Side-chain preferences of a minibinder against a RelE/ParE family toxin

The target is a type II toxin-antitoxin system RelE/ParE family toxin from Pseudonocardiaceae: MTYSVKVLRPARKVLEKLARAQPKHAEAIEDAIEDLAEEPRPRCGKPLTGVPGVWRIRVGGYRVCYTINDGELLVLVVTISTRDDVYQMLRRYLGQ

The starting design is an 82-residue minibinder: RNWEVEPVDADLIARNVGGSIKSVIIIMFMPGQLLYDLMMDELKKAEKKGDKKRMEEIRKEYGEEFESMRKELSSFLKRKLS

The binder's N-terminal loop pairs with the target strand around Val7, and its first helix lies against target Thr67 and Leu76. Its second helix crosses a largely hydrophobic surface including target Pro10, Val14, Val51 and Leu90, while its third faces target Arg9 and Lys13. All structures and effects on binding described here come from prediction, not experiment. Each mutant is built on and compared with the current lead, initially the starting design.

The first mutant changes glutamate 6 to glutamine, valine 17 to aspartate and glutamine 33 to leucine. Glu6 forms a salt bridge with target Lys6, Val17 rests on target Gly53, and Gln33 grazes target Tyr93. The model suggests that affinity stays about where it was, and the lead is retained. Gln6 loses the bridge but keeps its backbone hydrogen bonds, Asp17 pairs with target Arg41 but approaches target Asp70, and Leu33 meets target Val86 and Leu90. Gains and losses may cancel.

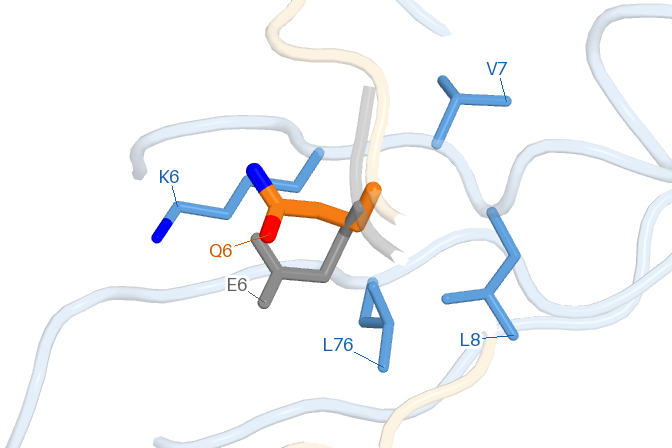
Glutamate 6 to glutamine near target Lys6, Val7 and Leu8, with the old side chain gray, the new one orange and target residues blue. These views use one predicted model apiece and draw its polar contacts as dashes; some don't hold up in repeat predictions, and the text doesn't count them.

The next changes glutamate 4 to proline in the loop and leucine 35 to alanine in the second helix. Glu4 lies against target Lys6, and Leu35 brushes target Pro10 and Lys13. This binder is predicted to outbind the current lead and replaces it. Pro4 preserves the backbone hydrogen bond to target Val7, while Ala35 hardly reaches the target. Proline may stiffen the loop, or alanine may let the helix settle closer.

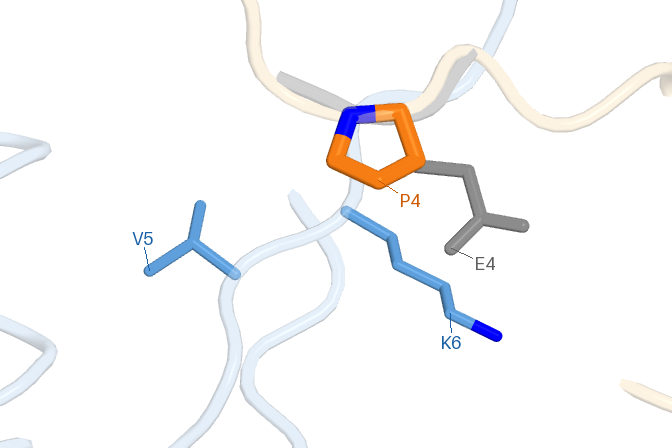
Glutamate 4 to proline beside target Val5 and Lys6.

Isoleucine 13 to arginine alters a first-helix residue that packs against target Leu8. Once it is in the sequence, expected affinity is lower, and the mutation is dropped. The model cannot place this binder confidently, so its contacts are unknown. A long, charged side chain plausibly suits this nonpolar spot poorly.

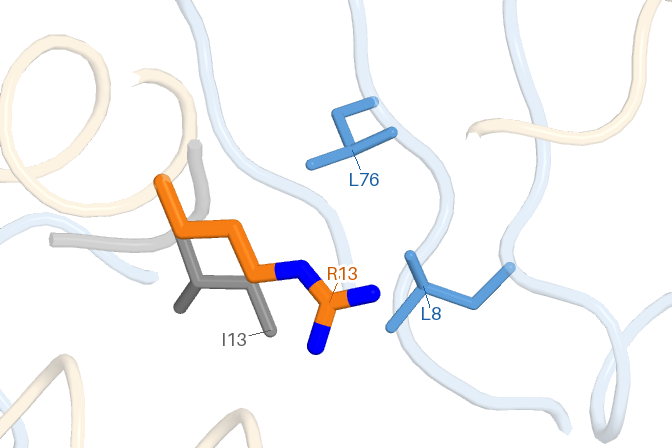
Isoleucine 13 to arginine near target Leu8 and Leu76.

Another mutant combines phenylalanine 29 to leucine, lysine 44 to arginine and serine 68 to arginine. Only Phe29 has a steady partner, target Tyr93. The model suggests higher affinity, and all three are carried forward. Leu29 makes a backbone hydrogen bond to target Tyr93, Arg44 stays clear of the target, and Arg68 approaches the like-charged target Arg9. These contacts do not readily explain the gain.

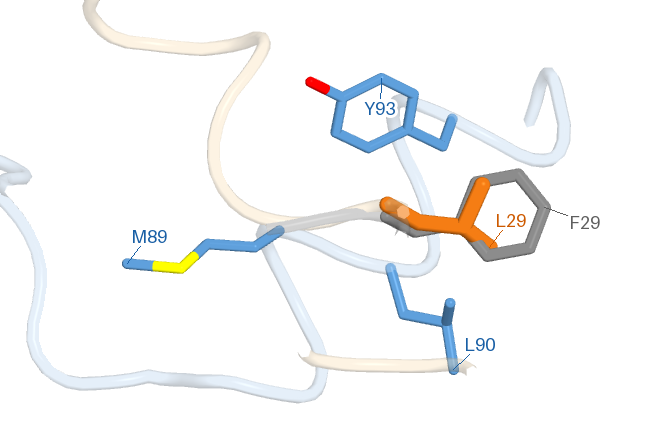
Phenylalanine 29 to leucine beside target Met89, Leu90 and Tyr93.

Valine 5 to isoleucine is paired with glutamate 42 to arginine. Val5 sits against target Arg9 and Arg12, and Glu42, in the second helix, forms a salt bridge with target Arg20. The resulting binder is predicted to underperform the current lead and is discarded. Ile5 keeps the same partners, whereas Arg42 loses the bridge and lies near target Lys17. Repulsion from this basic helix is a likely cause, though the extra bulk of isoleucine may contribute.

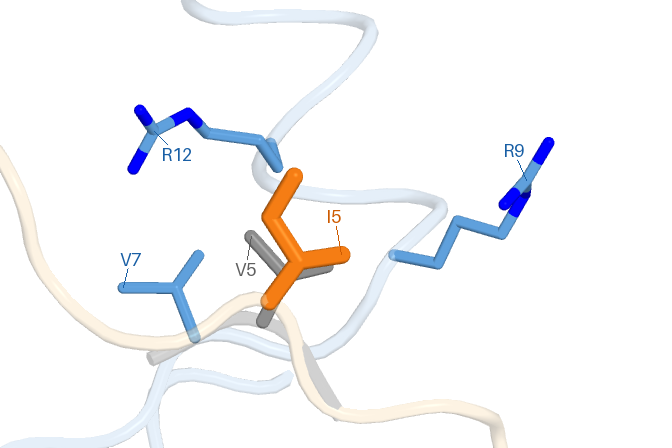
Valine 5 to isoleucine near target Val7, Arg9 and Arg12.

Proline 31 to alanine acts midway along the second helix, where Pro31 only skims target Thr79 and Tyr93. With alanine in place, computed affinity is much higher, and this becomes the current lead. Ala31 itself makes little contact, but binder Met30 now reaches target Cys65 and binder Asn16 reaches target Leu76. Proline cannot donate a helical backbone hydrogen bond, so its removal probably lets the helix form and seat better.

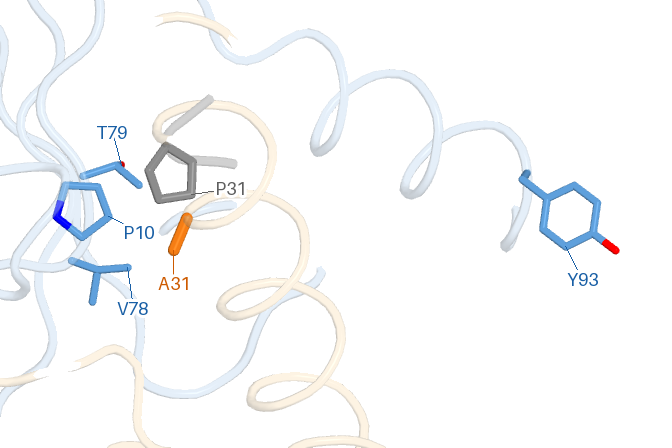
Proline 31 to alanine near target Pro10, Val78, Thr79 and Tyr93.

Next, proline 4 to methionine accompanies leucine 34 to tyrosine. Pro4 contacts target Lys6 and Val7, while Leu34 nestles against target Pro10, Val14 and Thr79. The model suggests that the pair lowers affinity, and neither is kept. Met4 retains the loop contacts, but Tyr34 leaves target Pro10 and Val14 for Ser81, Val86 and the backbone of Arg83. The ring may be too large for the space leucine fills.

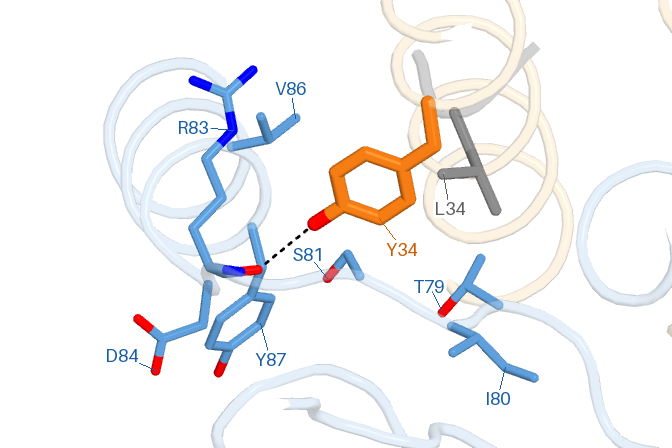
Leucine 34 to tyrosine among target Thr79, Ser81, Arg83 and Val86.

Leucine 34 to valine is tried with leucine 29 to tyrosine. Leu34 occupies the same patch, and Leu29 now rests on target Leu90. This binder is expected to roughly match the current lead, which stands. Tyr29 keeps target Leu90, and Val34 holds target Pro10 and Thr79 while losing Val14. A smaller aliphatic residue apparently can stay in place at 34.

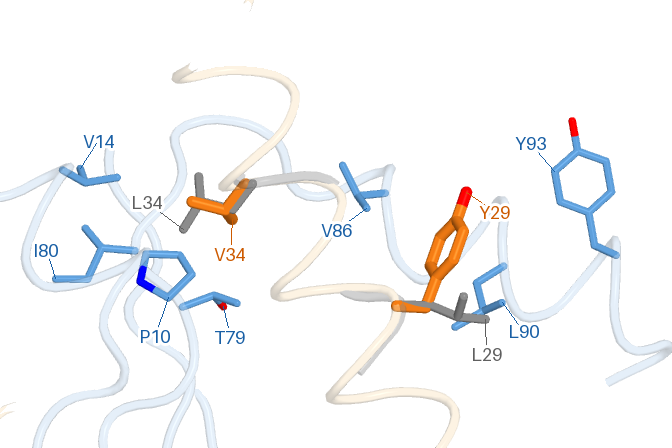
Leucine 34 to valine and leucine 29 to tyrosine, with target Pro10, Val14, Thr79 and Leu90.

A further mutant carries arginine 1 to phenylalanine, serine 23 to threonine and tyrosine 62 to tryptophan. Arg1 forms a salt bridge with target Glu34, Ser23 hydrogen bonds to the backbone of target Pro52, and Tyr62 to target Lys13. Once these are introduced, predicted affinity falls, and they are set aside. Phe1 trades the bridge for packing around target Leu15, and Thr23 keeps its bond. Trp62 merely leans on target Lys13, which also loses its bridge to binder Glu61. Added bulk or lost polar contacts could be responsible.

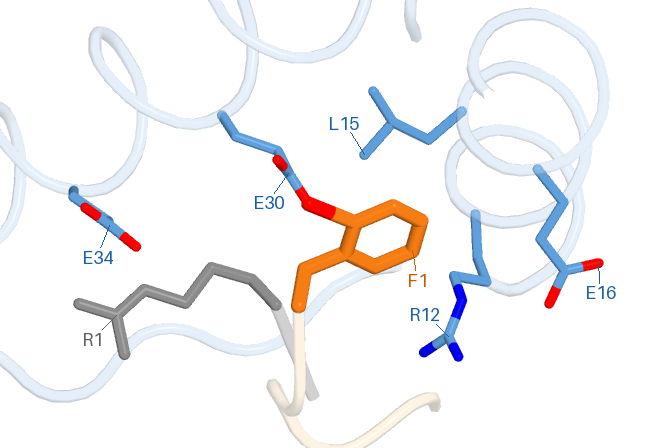
Arginine 1 to phenylalanine near target Arg12, Leu15, Glu30 and Glu34.

Arginine 44 to lysine reverses an earlier mutation at a second-helix position without a steady target partner. The model suggests essentially unchanged affinity, so Arg44 stays. Lysine makes no lasting contact either, and the two basic residues appear interchangeable here.

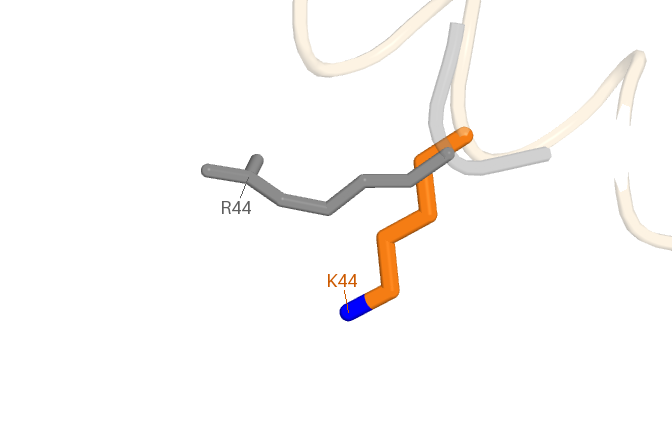
Arginine 44 to lysine, with no target residue close enough to draw.

Leucine 29 to phenylalanine restores another starting residue, where leucine touches target Leu90. The binder with phenylalanine is predicted to perform much like the current lead, and Leu29 remains. The ring finds the same partner, so several hydrophobic shapes seem to serve. Neither reversion explains the earlier gain from the triple mutant, and Arg68 has not been tested alone.

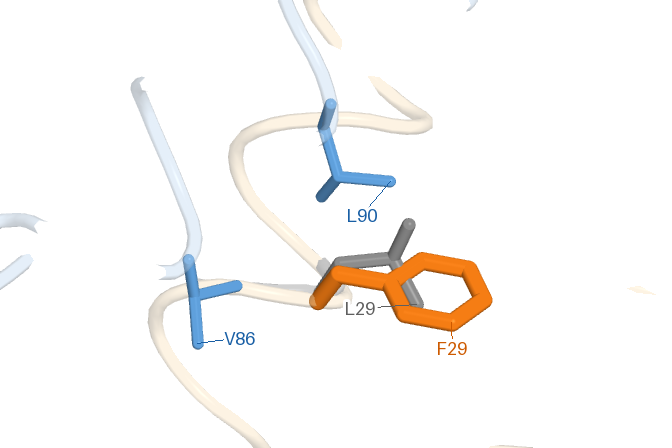
Leucine 29 to phenylalanine beside target Val86 and Leu90.

Glutamate 61 to lysine reverses the charge of a third-helix residue that pairs with target Lys13. With lysine present, expected affinity is about the same, and the lead is unchanged. Lys61 sits near the like-charged target Lys13, whose hydrogen bond to binder Tyr62 also disappears. These polar contacts seem to contribute little, perhaps because water competes for them.

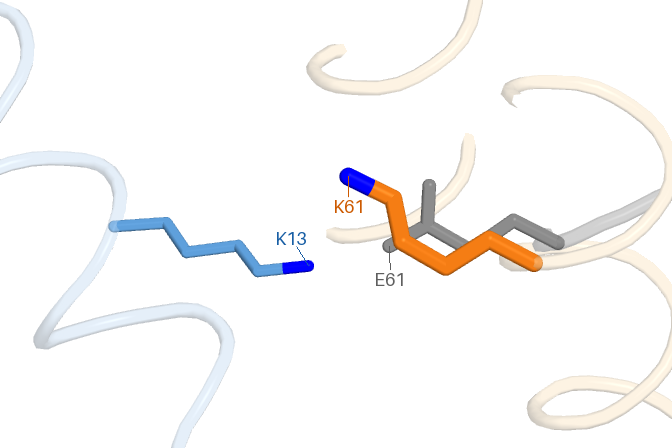
Glutamate 61 to lysine near target Lys13.

Arginine 1 to glutamine and glutamate 6 to leucine replace loop residues that form salt bridges with target Glu34 and Lys6, respectively. The model suggests that affinity holds roughly steady, and neither is adopted. Gln1 makes only glancing contact, while Leu6 keeps the backbone hydrogen bonds to target Val7 and Arg9. Backbone pairing probably matters more here than charge.

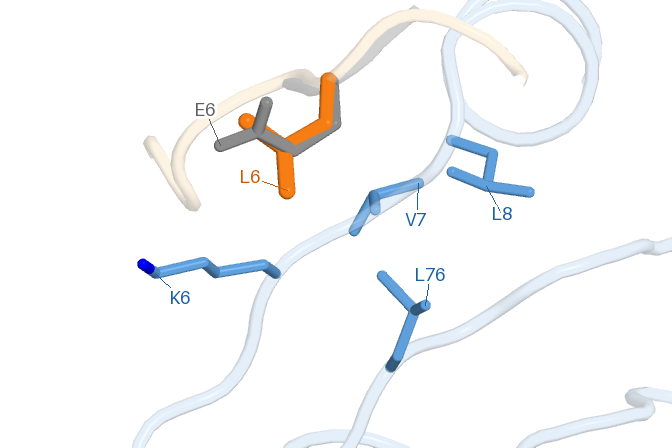
Glutamate 6 to leucine beside target Lys6, Val7, Leu8 and Leu76.

Isoleucine 26 to leucine reshapes a second-helix side chain lying against target Val51 and Leu90. This binder is computed to be about level with the current lead, so Ile26 is kept. Leu26 retains target Val51 and exchanges Leu90 for Leu94, apparently an even trade of hydrophobic partners.

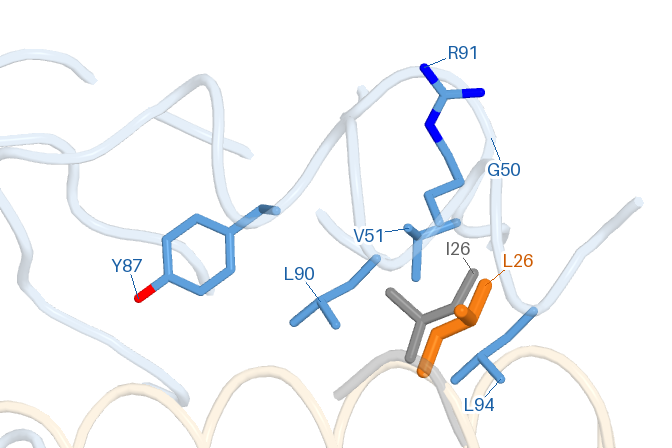
Isoleucine 26 to leucine among target Val51, Leu90 and Leu94.

Proline 4 to glutamate, alanine 31 to proline and alanine 35 to leucine restore three starting residues together. Pro4 lies on target Lys6, Ala31 grazes target Pro10 and Thr79, and Ala35 touches target Pro10. Once they are in the sequence, predicted affinity is much lower, and the mutant is rejected. Yet Glu4 gains a salt bridge to target Lys6, Pro31 presses on target Pro10 and Thr79, and Leu35 spreads to target Lys13 and Val14. Added contact apparently cannot offset a disturbed helix. The earlier single mutation implicates Pro31, though Leu35 may share the cost.

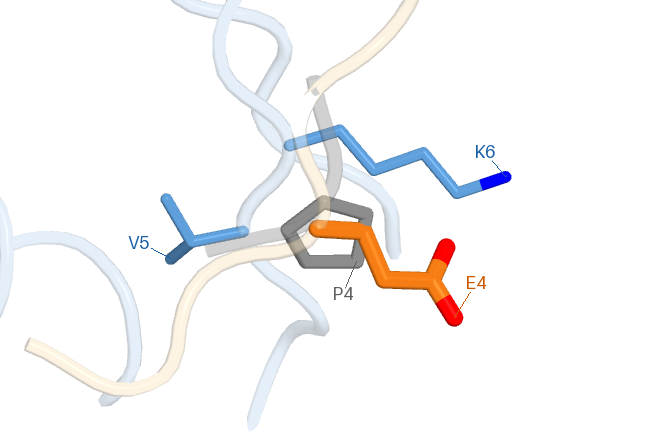
Proline 4 to glutamate beside target Val5 and Lys6.

Another combination is arginine 15 to asparagine, isoleucine 26 to leucine and alanine 31 to valine. Arg15 makes a backbone hydrogen bond to target Asn69, Ile26 contacts target Val51 and Leu90, and Ala31 skims target Pro10 and Thr79. The model suggests little change in affinity, and the lead stays. Asn15 preserves the bond, Leu26 keeps target Val51, and Val31 meets target Pro10 and Val78. Avoiding proline at 31 thus seems more important than having alanine specifically.

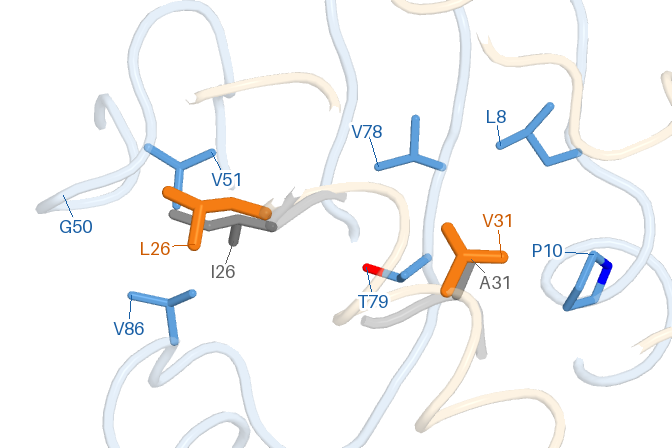
Isoleucine 26 to leucine and alanine 31 to valine, with target Pro10, Val51 and Val78.

Proline 4 to glutamate is then tested alone, at the loop position touching target Lys6 and Val7. The binder with glutamate is expected to match the current lead approximately, so Pro4 remains. Glu4 keeps the backbone bond and adds a salt bridge to target Lys6 without evident benefit. By inference, Ala35 is the likelier source of the gain when it arrived with Pro4.

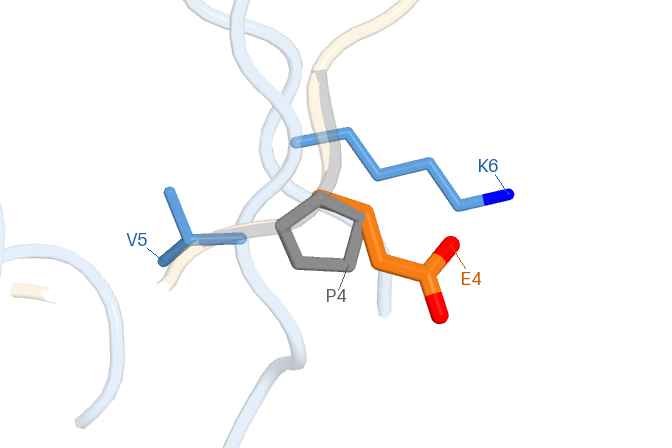
Proline 4 to glutamate next to target Val5 and Lys6.

Serine 20 to valine joins leucine 29 to isoleucine and leucine 34 to phenylalanine. Ser20, in a loop, brushes target Pro52, Leu29 contacts target Leu90, and Leu34 sits against target Pro10, Val14 and Thr79. With all three present, computed affinity drops sharply, and none is retained. Val20 rests on target Pro52, Ile29 shifts to target Tyr93, and Phe34 abandons target Pro10 and Val14 for Ser81 and Val86. Tyr34 moved similarly, which casts suspicion on aromatic rings here, although neither was tried alone.

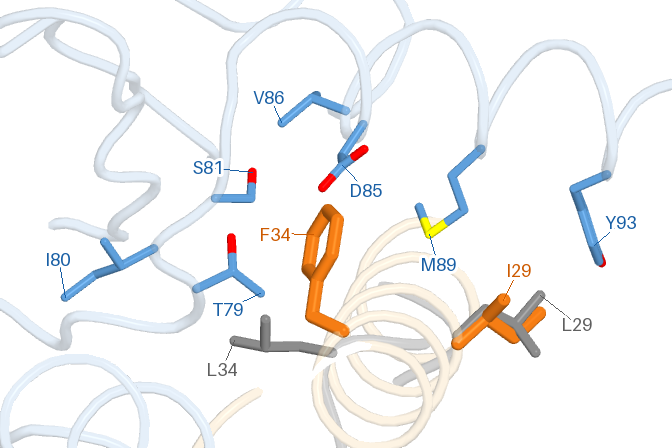
Leucine 34 to phenylalanine and leucine 29 to isoleucine, with target Thr79, Ser81, Val86 and Tyr93.

Arginine 1 to glutamine is also tested alone. Arg1 pairs with target Glu34 and makes backbone hydrogen bonds with target Arg12 and Glu30. The model suggests that affinity stays about where it was, and Arg1 is kept. Gln1 only rests against target Glu30, so the terminal polar contacts appear dispensable.

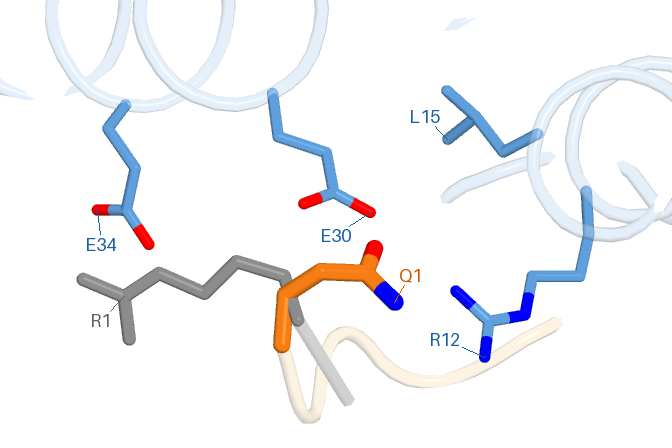
Arginine 1 to glutamine near target Arg12, Glu30 and Glu34.

The best design overall carries Pro4, Leu29, Ala31, Ala35, Arg44 and Arg68. It has a confidently modelled interface and is predicted to bind far better than the starting design: RNWPVEPVDADLIARNVGGSIKSVIIIMLMAGQLAYDLMMDELRKAEKKGDKKRMEEIRKEYGEEFERMRKELSSFLKRKLS

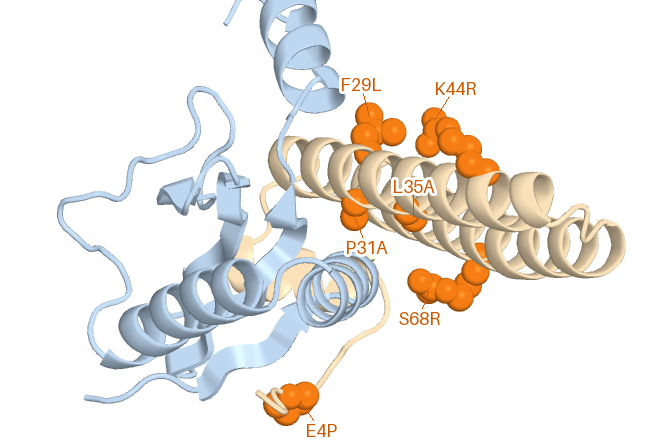
The whole final complex, with the target pale blue, the binder pale orange and side chains that differ from the start as orange spheres.

The predictions favor an uninterrupted second helix presenting moderately sized hydrophobic side chains. Binder position 31 should avoid proline, with alanine or valine serving, and alanine seems preferable to leucine at 35. Position 34 suits leucine or valine against target Pro10 and Thr79, whereas both mutants with a ring there fare worse. Position 26 accepts isoleucine or leucine against target Val51, and 29 accepts leucine, phenylalanine or tyrosine against target Leu90. Binder Trp3, Leu12, Ile27, Met30 and Leu38 supply further packing, though alternatives are untested.

The predictions also favor preserving the backbone pairing of binder residues 4 and 6 with target Val7 and Arg9, where side-chain identity is flexible. Salt bridges from binder positions 1, 4, 6 and 61 appear optional. Arginine is best avoided at binder position 13 and, less certainly, at 42, where glutamate complements the target's basic helix.